# Tuning an antibody against a CRM domain protein

The starting design is an antibody Fv, a paired heavy and light variable domain, set against a patch of helix and loop on a CRM domain-containing protein from Gammaproteobacteria. Every structure and binding verdict here comes from computation, not experiment.

Target: MAISNEQRKAYRAIGHQLNPIVTIASNGLTEGVIEELNRALDDHELIKIKVSVGDRELKKEVIAEVLKISKAELVQQIGNTALLIRRNPKAKPNLSNLKRL

Starting design: VH: QVQLVQSGAEVKKPGSSVKVSCKASGGSLKYKVISWVRQAPGQGLEWMGGILPYLDRANYAQKFQGRVTITADESTSTAYMELSSLRSEDTAVYYCARSNSPIIFLSGFDVWGQGTMVTVSS VL: QSVLTQPPSVSGAPGQRVTISCTGGNSNKGFRYGVHWYQQLPGAAPKLLIYGNKKRSSGVPDRFSGSQSGTSASLAITGLQADDEADYYCQSGDVKLKDMFFGGGTQLTVL

This is the structural model for those sequences.
């Protein structure tokens, strides 16, 4: 289910203060990076990632693929960063960027 | 330690189809693209297309669009390539090859199958 | 026919350095997506040597190196050995077309 405009606004406000926790660079979107991404989403639910691949069209492709593989939703993209949401009802409150609020 | 093992050689008549299998062992194909590359005798390499089994998403080279179908079964770690309306110029060795990323431009093909000879003759 | 152009053959003596060029033709804008290089020994499947212009694949000795400038890429082999005699292919792609292209191949002869 797509996130509402109100949810999106709330996620952006939280995400503004987040640092990137996963980086995808010219080394690519490997299995290890994908596992790191999924663990970050499971733990924190709302995360910021950095995509530094040096080409605008390749960056778009990487972000699109990340969303498909992780089943996360894109909240916001600014430059080389993307804010992703994937809710986990079992996320621990001290780890979730949403439940600590 | 990942190996790609392909099905055996085939002899086909013009106008028929061939389906070649490629089974991965020693590792998962979950986030890997399996591509098909052919090489006619004495000729170079041609990329035919590839599939990301996790999403059942295939892309095809423009040259082969409409004649090639690439599928996968993630549960058996097996990819398939079917080439239809065979002609004599389709006589080639057909390789499967793996990319270590769902985005094939970021890495090359780091694991190759042994190749499958397909001969098309009347 | 190939979008990527390679010389049909190169040769060198043992111990020497050779380079194999790969030019992007009229449709590749300076190899923006990276160039990959493969070695194919007689009767064998291709083997990845270099990916992303200059990164060596696992187990590839450092006498193999790649470089890229503008619309041209090169594979360099130093300390040439008899068992380097093989066919070499460059590869690149086009993200918008979702397509991958091999060069026509270069036959390396060790004299």
């Amino acid at each position: 289910m797509a996130i509402s405009n109100e949810q999106r606004k709330a996620y952006r406000a939280i995400g503004h203060q987040l640092n990137p926790i996963v980086t995808i660079a010219s080394n690519g979107l490997t299995e290890g990076v994908i596992e790191e991404l999924n663990r970050a989403l499971d733990d924190h639910e709302l995360i910021k990632i950095k995509v530094s691949v040096g080409d605008r069209e390749l960056k778009k492709e990487v972000i699109a693929e990340v969303l498909k593989i992780s089943k996360a939703e894109l909240v916001q993209q600014i430059g080389n960063t993307a804010l992703l949401i994937r809710r986990n009802p079992k996320a621990k409150p001290n780890l979730s960027n949403l439940k600590r609020l | 330690q990942v190996q790609l093992v392909q099905s055996g050689a085939e002899v086909k008549k013009p106008g028929s189809s061939v389906k070649v299998s490629c089974k991965a062992s020693g590792g998962s194909l979950k986030y890997k693209v399996i591509s098909w590359v052919r090489q006619a005798p004495g000729q170079g390499l041609e990329w035919m297309g590839g599939i990301l089994p996790y999403l059942d998403r295939a892309n095809y080279a423009q040259k082969f669009q409409g004649r090639v179908t690439i599928t996968a079964d993630e549960s058996t770690s097996t990819a398939y390539m079917e080439l239809s309306s065979l002609r004599s110029e389709d006589t080639a060795v057909y390789y499967c090859a793996r990319s270590n990323s769902p985005i094939i431009f970021l890495s090359g093909f780091d694991v190759w199958g042994q190749g499958t000879m397909v001969t098309v003759s009347s | 026919q190939s979008v990527l152009t390679q010389p049909p053959s190169v040769s060198g003596a043992p111990g020497q350095r050779v380079t194999i060029s790969c030019t992007g033709g009229n449709s590749n804008k300076g190899f923006r997506y990276g160039v990959h290089w493969y070695q194919q020994l007689p009767g064998a499947a291709p083997k990845l040597l270099i990916y992303g212009n200059k990164k060596r694949s696992s187990g590839v000795p450092d006498r193999f190196s790649g470089s890229q400038s503008g619309t041209s890429a090169s594979l360099a082999i130093t300390g040439l050995q008899a068992d380097d005699e093989a066919d070499y292919y460059c590869q690149s792609g086009d993200v918008k077309l979702k397509d991958m292209f091999f060069g026509g191949g270069t036959q390396l002869t060790v004299l």

Numbering runs sequentially along each chain, and residues marked heavy or light belong to the antibody.

The heavy CDR-H3 loop sits in the middle. Heavy Ser101 hydrogen-bonds to the backbone of target Leu29, while heavy Pro102, Ile103 and Leu106 cover a largely hydrophobic patch that includes target Leu29, Ile34, Leu58, Val62 and Ile69. Around them, heavy Lys32 and Arg57 form salt bridges with target Glu31 and Glu65, and light Arg32 and Lys98 with target Asp55 and Glu61.

Each round alters the best design so far, called the parent.

## 1. Heavy Pro102Ala

What is the expected affinity change for heavy Pro102Ala?

Prediction: An increase.

The proline lies against target Leu29, Ile34, Glu65 and Ile69. Alanine gives up that packing but makes a backbone-to-backbone hydrogen bond with Leu29. Proline has no amide hydrogen to donate, so freeing the backbone is a plausible source of the gain. Next door, heavy Ile103 trades target Glu61 for Leu29. This variant becomes the parent.

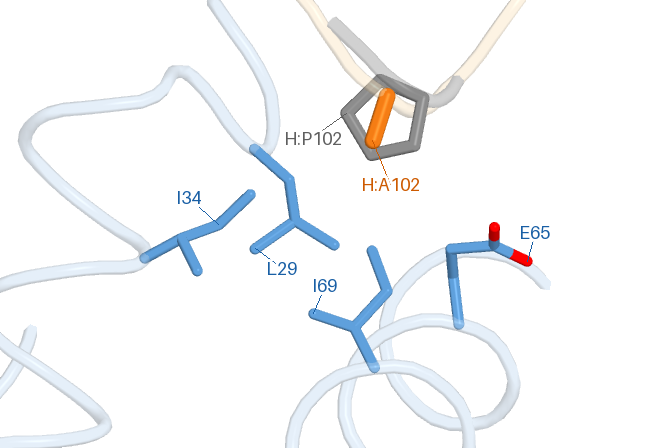
Heavy Pro102Ala near target Leu29, Ile34, Glu65 and Ile69, with the old side chain gray, the new one orange and target residues blue. In every panel, a dashed line is a polar contact in that particular model; the text counts only contacts that most of the models share.

## 2. Heavy Asn100Asp and light Tyr33Ser

How is binding affected by heavy Asn100Asp with light Tyr33Ser?

Prediction: Positively.

In CDR-H3, the asparagine grazes target Thr30, and the aspartate grazes Thr30 and Glu31. In CDR-L1, the tyrosine rests on target Leu58, which serine hardly reaches. Meanwhile heavy Ala102, heavy Leu106 and light Val95 settle against target Leu29, Gly28 and Leu58, respectively. The interface may simply seat better, though neither change can be credited alone. Both carry forward.

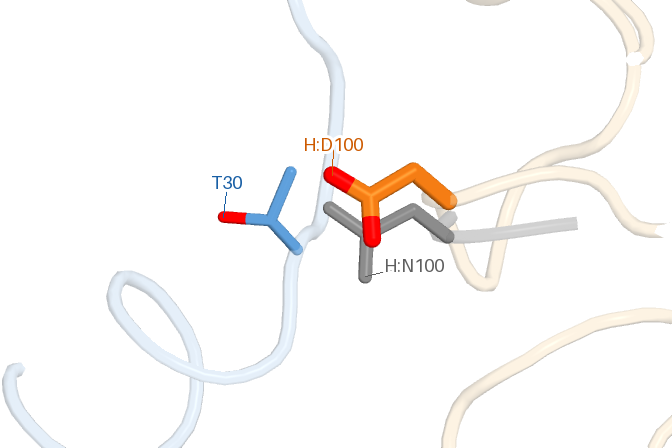
Heavy Asn100Asp beside target Thr30.

## 3. Heavy Lys32Arg, Leu52Arg and Ala102Ser, and light Ser33Met

Is combining heavy Lys32Arg, Leu52Arg and Ala102Ser with light Ser33Met a downgrade from the parent?

Prediction: Yes, a large one.

The variant cannot be placed reliably on the target, so its contacts are unknown. In the parent, heavy Lys32 pairs with target Glu31, heavy Ala102 bonds to Leu29, heavy Leu52 skims Glu65 and Ile69, and light Ser33 skims Leu58. A charged arginine near hydrophobic Ile69 could be costly, but any of the changes might be responsible.

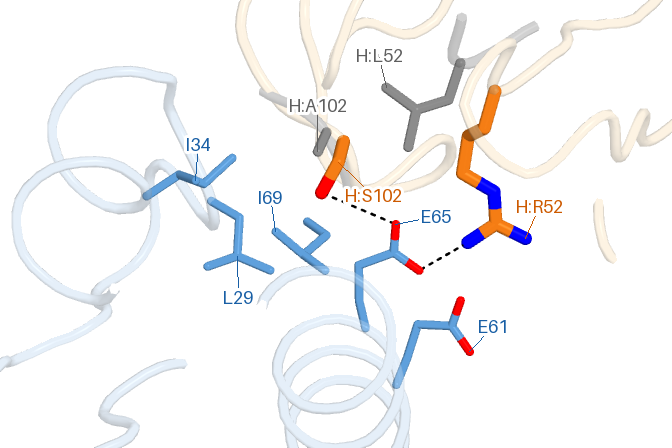
Heavy Ala102Ser and Leu52Arg with target Leu29, Ile34, Glu61, Glu65 and Ile69.

## 4. Light Ser33Phe

Should we expect light Ser33Phe to leave binding intact, or change it?

Prediction: Change it, for the worse.

Where serine only brushes target Leu58, phenylalanine presses against Leu58 and Asp55. Light Val95, however, loses target Glu61. In this parent, the ring may make its contacts at the expense of the neighboring loop's fit. The serine stays.

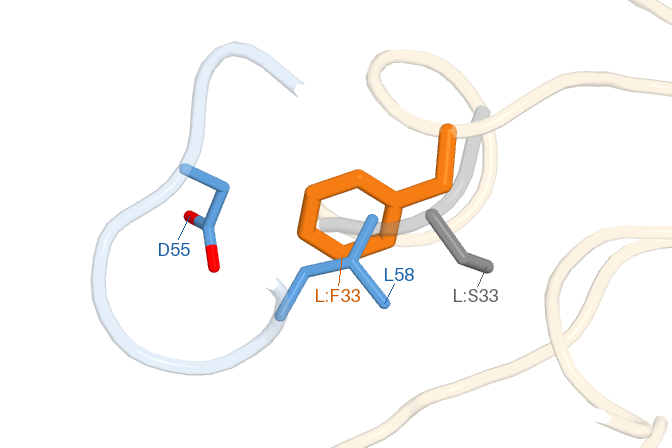
Light Ser33Phe beside target Asp55 and Leu58.

## 5. Light Phe31Glu

What should happen to affinity with light Phe31Glu?

Prediction: A decrease.

This CDR-L1 phenylalanine has no lasting contact with the target. Glutamate does reach it, but lands against target Asp55. Repulsion between the negative charges is the likely cost, and the change is dropped.

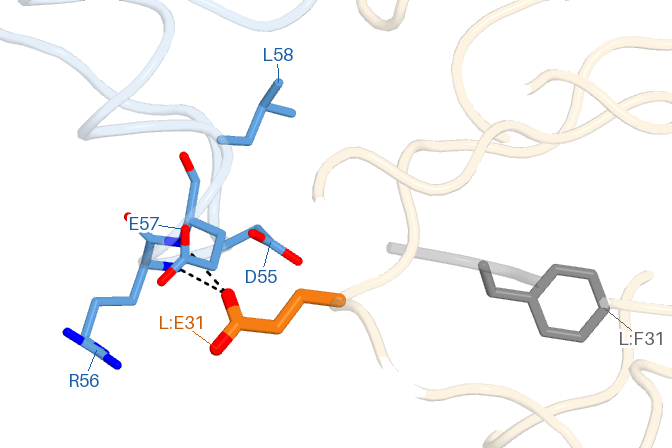
Light Phe31Glu near target Asp55, Arg56, Glu57 and Leu58, with the old binder laid onto the new pose.

## 6. Light Gly30Leu and Ser33Phe

How does binding respond to light Gly30Leu with Ser33Phe?

Prediction: Negatively.

Light position 30 makes no consistent target contact as glycine or leucine. Light Phe33 repeats round 4, meeting target Asp55 and Leu58 while light Val95 loses Glu61. The leucine does not rescue it, and neither change is kept.

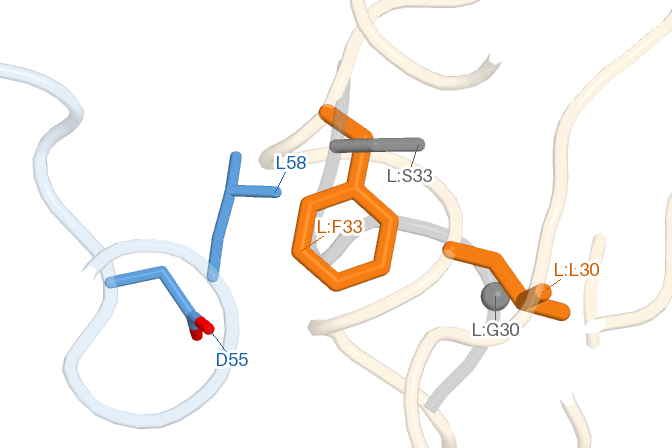
Light Ser33Phe and Gly30Leu, with target Asp55 and Leu58.

## 7. Heavy Leu52Ile and Asp100Ala

Should heavy Leu52Ile with Asp100Ala be considered a downgrade?

Prediction: Yes, a downgrade.

Isoleucine keeps the leucine's faint touch on target Glu65 but loses Ile69. Alanine, like the aspartate, only skims target Thr30 and Glu31, and now Leu29 too. Heavy Phe105 picks up target Leu58, and light Val95 shifts from Glu61 to Glu57. Less reach toward Ile69 or the lost polar group could matter, but these small shifts do not settle it. The parent stands.

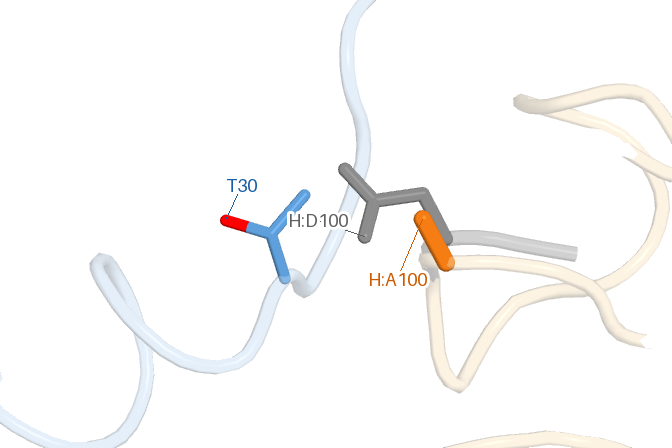
Heavy Asp100Ala beside target Thr30.

## 8. Heavy Lys32Tyr, Ser101Gly and Gly108Asp, and light Val95Ile

Will heavy Lys32Tyr, Ser101Gly and Gly108Asp, together with light Val95Ile, leave binding intact or change it?

Prediction: Change it, very much for the worse.

No trustworthy bound arrangement emerges. Tyrosine cannot make heavy Lys32's salt bridge to target Glu31, and glycine strips the side chain from heavy Ser101, which engages Gly28 and Leu29. Light Val95 lies against target Leu58 and Glu61 in the parent, while heavy Gly108 has no regular contact. Losing polar anchors is a reasonable suspicion, but the causes cannot be separated.

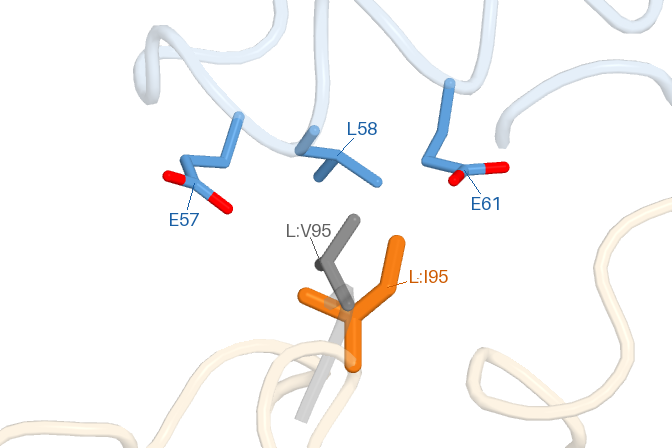
Light Val95Ile with target Glu57, Leu58 and Glu61.

## 9. Heavy Leu52Phe, Ser101Asn and Ile103Leu, and light Arg32Gly

What is the expected affinity change for heavy Leu52Phe, Ser101Asn and Ile103Leu plus light Arg32Gly?

Prediction: An increase.

Heavy Phe52 sits firmly against target Ile69, which leucine only grazed. Heavy Asn101 keeps serine's contact with Gly28 and its bond to the Leu29 backbone, and its longer amide side chain suits an added bond to the Asn27 backbone. Heavy Leu103 covers Leu29, Val62 and Glu65, just as isoleucine did.

Light Gly32 surrenders the salt bridge to target Asp55 and merely brushes Leu58. Heavy Ala102 and Leu106 lose packing against Leu29 and Gly28. Heavy Asp100, however, now rests on Thr30 and bonds to the Glu31 backbone, despite the nearby like charge.

The new hydrogen bonds and aromatic contact plausibly outweigh the losses, though no change is isolated. All four enter the parent.

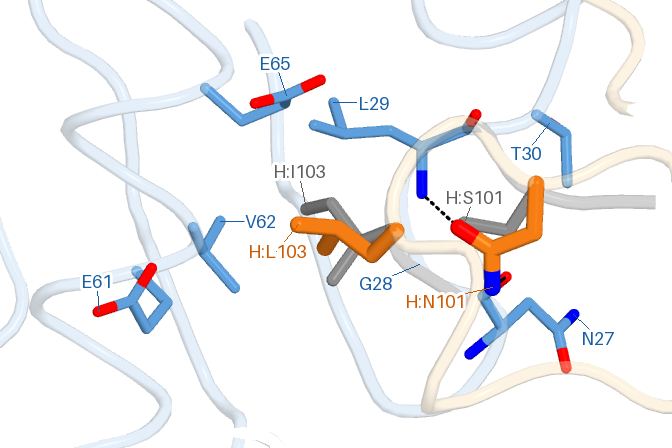
Heavy Ile103Leu and Ser101Asn with target Asn27 through Thr30, Glu61, Val62 and Glu65.

## 10. Heavy Asp100Asn and Asn101Thr

How is binding affected by heavy Asp100Asn with Asn101Thr?

Prediction: Negatively, and by a lot.

Heavy Asn100 sheds the charge conflict with target Glu31, but also the backbone bond, and only grazes Thr30. Heavy Thr101 still bonds to target Leu29 but loses Asn27 and Gly28, although heavy Leu103 picks up Gly28. A weaker hold on the target loop's backbone probably explains the drop, and both changes are discarded.

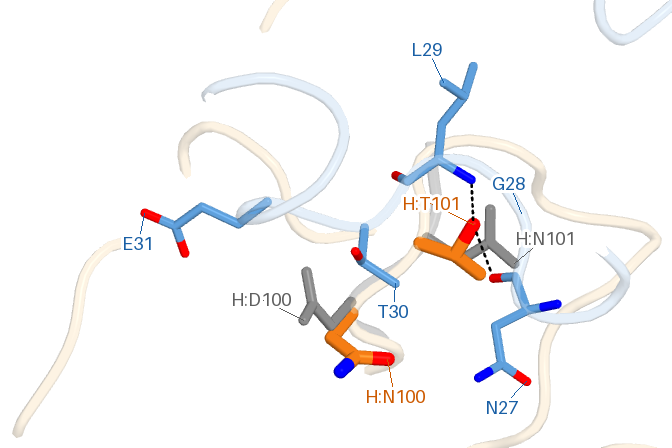
Heavy Asn101Thr and Asp100Asn along target Asn27 through Glu31.

## 11. Light Ser33Phe

On the current parent, is light Ser33Phe a downgrade?

Prediction: No, essentially a lateral move.

The serine now has no stable contact. Phenylalanine reaches target Ser26, Gly28 and Leu58, while heavy Leu103 loses Leu29. The ring sits differently than in round 4, so its cost seems to depend on its surroundings. It still brings no gain and is not kept.

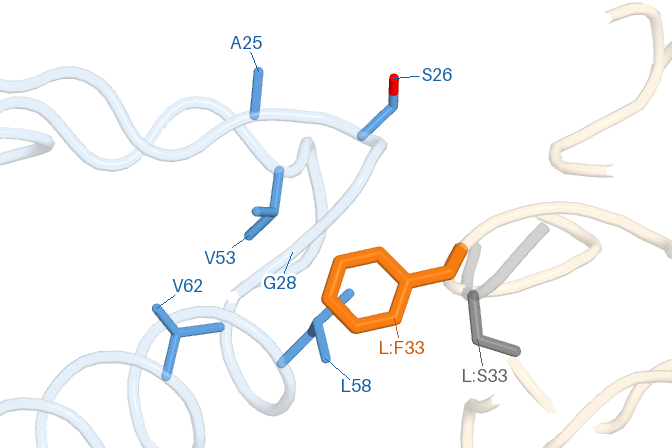
Light Ser33Phe near target Ser26, Gly28 and Leu58, with the old binder laid onto the new pose.

## 12. Heavy Asp100Glu

Should we expect heavy Asp100Glu to preserve binding, or alter it?

Prediction: Leave it about intact.

The longer glutamate loses the bond to target Glu31's backbone and only skims Leu29, Thr30 and Glu31. The close charge conflict goes too, and heavy Asn101 gains packing against Leu29, so the effects may cancel. Aspartate stays, but its bond looks dispensable, which hints that heavy position 101 mattered in round 10.

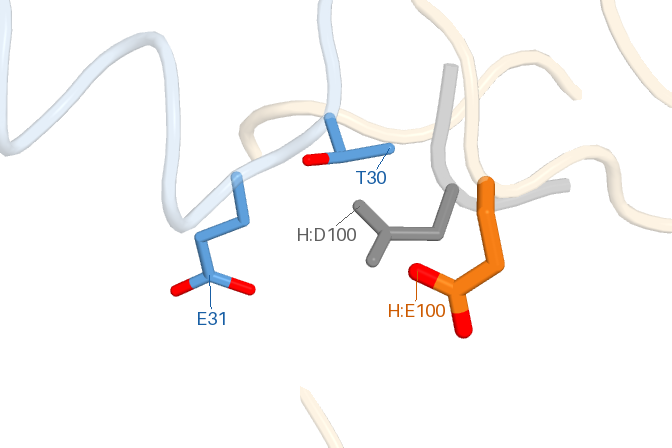
Heavy Asp100Glu beside target Thr30 and Glu31.

## 13. Heavy Tyr54Leu

What affinity change should heavy Tyr54Leu bring?

Prediction: A decrease.

Both side chains lie against target Ile69 from CDR-H2. With leucine, heavy Asp100 loses its hold on Thr30 and Glu31, and heavy Asn101 gains packing against Leu29. Much the same shift was harmless in round 12, so the contacts do not fully explain this loss. The broad ring may cover Ile69 better, and tyrosine stays.

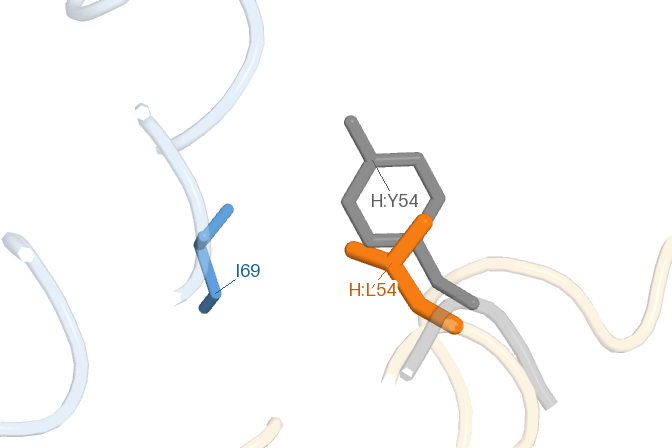
Heavy Tyr54Leu beside target Ile69.

## 14. Heavy Leu103Val

How does heavy Leu103Val affect binding?

Prediction: It doesn't, really.

Valine is smaller but meets the same target Leu29, Val62 and Glu65. Isoleucine did so too, suggesting that this spot accepts a range of branched hydrophobic side chains. The parent keeps leucine.

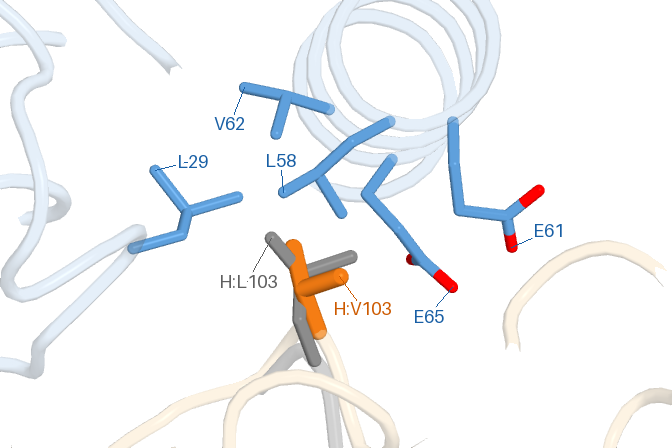
Heavy Leu103Val among target Leu29, Leu58, Glu61, Val62 and Glu65.

## 15. Light Tyr51Asn

Is light Tyr51Asn a step down from the parent?

Prediction: No, a sideways step.

This framework tyrosine just brushes target Asn27, and asparagine loses even that. So marginal a contact apparently contributes little. The parent is unchanged.

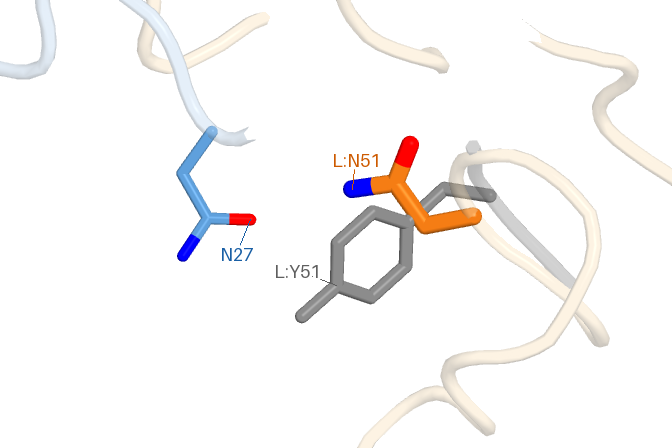
Light Tyr51Asn near target Asn27.

## 16. Light Ser33Tyr

Will light Ser33Tyr leave binding intact, or change it?

Prediction: Leave it much the same.

Restoring the original tyrosine regains contact with target Leu58, which serine lacks in this parent. As in round 11, an aromatic ring here touches more of the target without a predicted benefit. Serine remains.

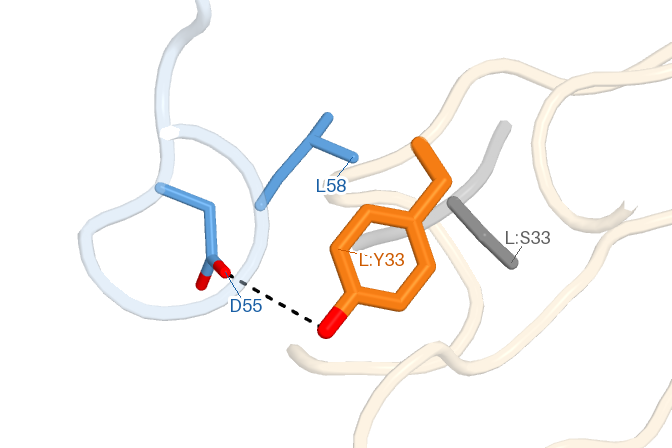
Light Ser33Tyr beside target Asp55 and Leu58.

## 17. Light Asp99Ser

What is the expected affinity change for light Asp99Ser?

Prediction: An increase.

Neither residue at this CDR-L3 position holds a contact with the target. Elsewhere, heavy Asn101 gains packing against target Leu29 as heavy Leu103 loses it, and heavy Phe105 meets Glu61. Removing a negative charge may help against this acidic surface, but direct contacts do not explain the gain. The change is kept.

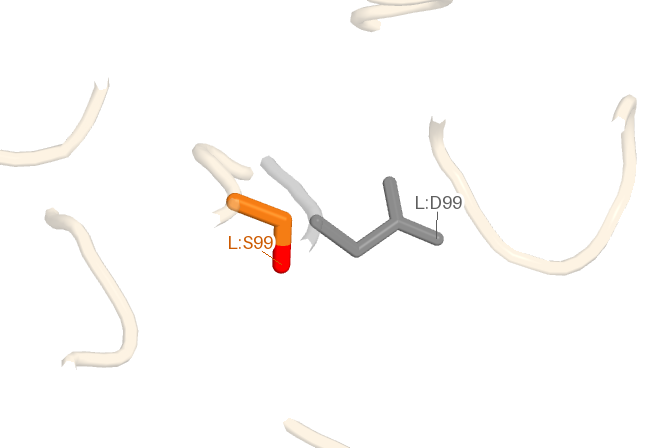
Light Asp99Ser, with no target residue close enough to be drawn.

## The best design

The round 17 variant is the best overall, predicted to bind far better than the start and with a confidently modelled interface. It carries heavy Leu52Phe, Asn100Asp, Ser101Asn, Pro102Ala and Ile103Leu, and light Arg32Gly, Tyr33Ser and Asp99Ser.

Final design: VH: QVQLVQSGAEVKKPGSSVKVSCKASGGSLKYKVISWVRQAPGQGLEWMGGIFPYLDRANYAQKFQGRVTITADESTSTAYMELSSLRSEDTAVYYCARSDNALIFLSGFDVWGQGTMVTVSS VL: QSVLTQPPSVSGAPGQRVTISCTGGNSNKGFGSGVHWYQQLPGAAPKLLIYGNKKRSSGVPDRFSGSQSGTSASLAITGLQADDEADYYCQSGDVKLKSMFFGGGTQLTVL

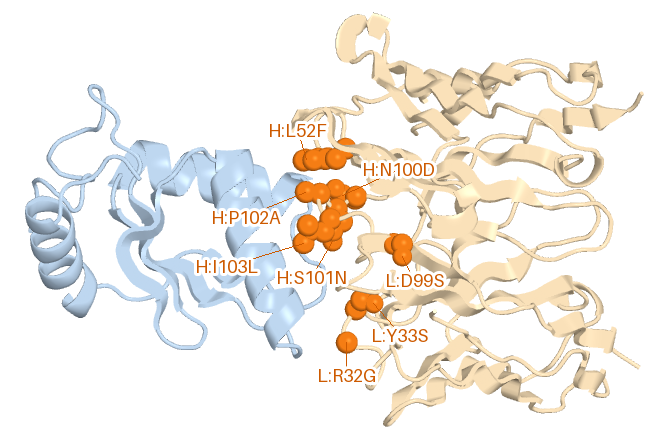
The final complex, with the target pale blue, the binder pale orange and side chains that differ from the start as orange spheres.

## What this target wants

The predictions favor a CDR-H3 that hydrogen-bonds to the target backbone from Asn27 to Glu31. That means an acidic residue at heavy 100, asparagine at heavy 101, and alanine rather than proline at heavy 102.

They also favor hydrophobic cover for the helices: aromatics at heavy 52 and 54 against target Ile69, and a branched side chain at heavy 103 against Val62. Heavy Tyr31 covers target Ile34, and heavy Leu106 and light Val95 cover Leu58.

At the rim, the best design keeps heavy Lys32, heavy Arg57 and light Lys98 opposite target Glu31, Glu65 and Glu61, though none was tested alone. The salt bridge to Asp55 appears expendable.

The predictions argue against acidic residues at light 31 and 99, leucine at heavy 54, and disturbing heavy 100 and 101 together. An aromatic ring at light 33 is neutral at best, so a small serine is enough.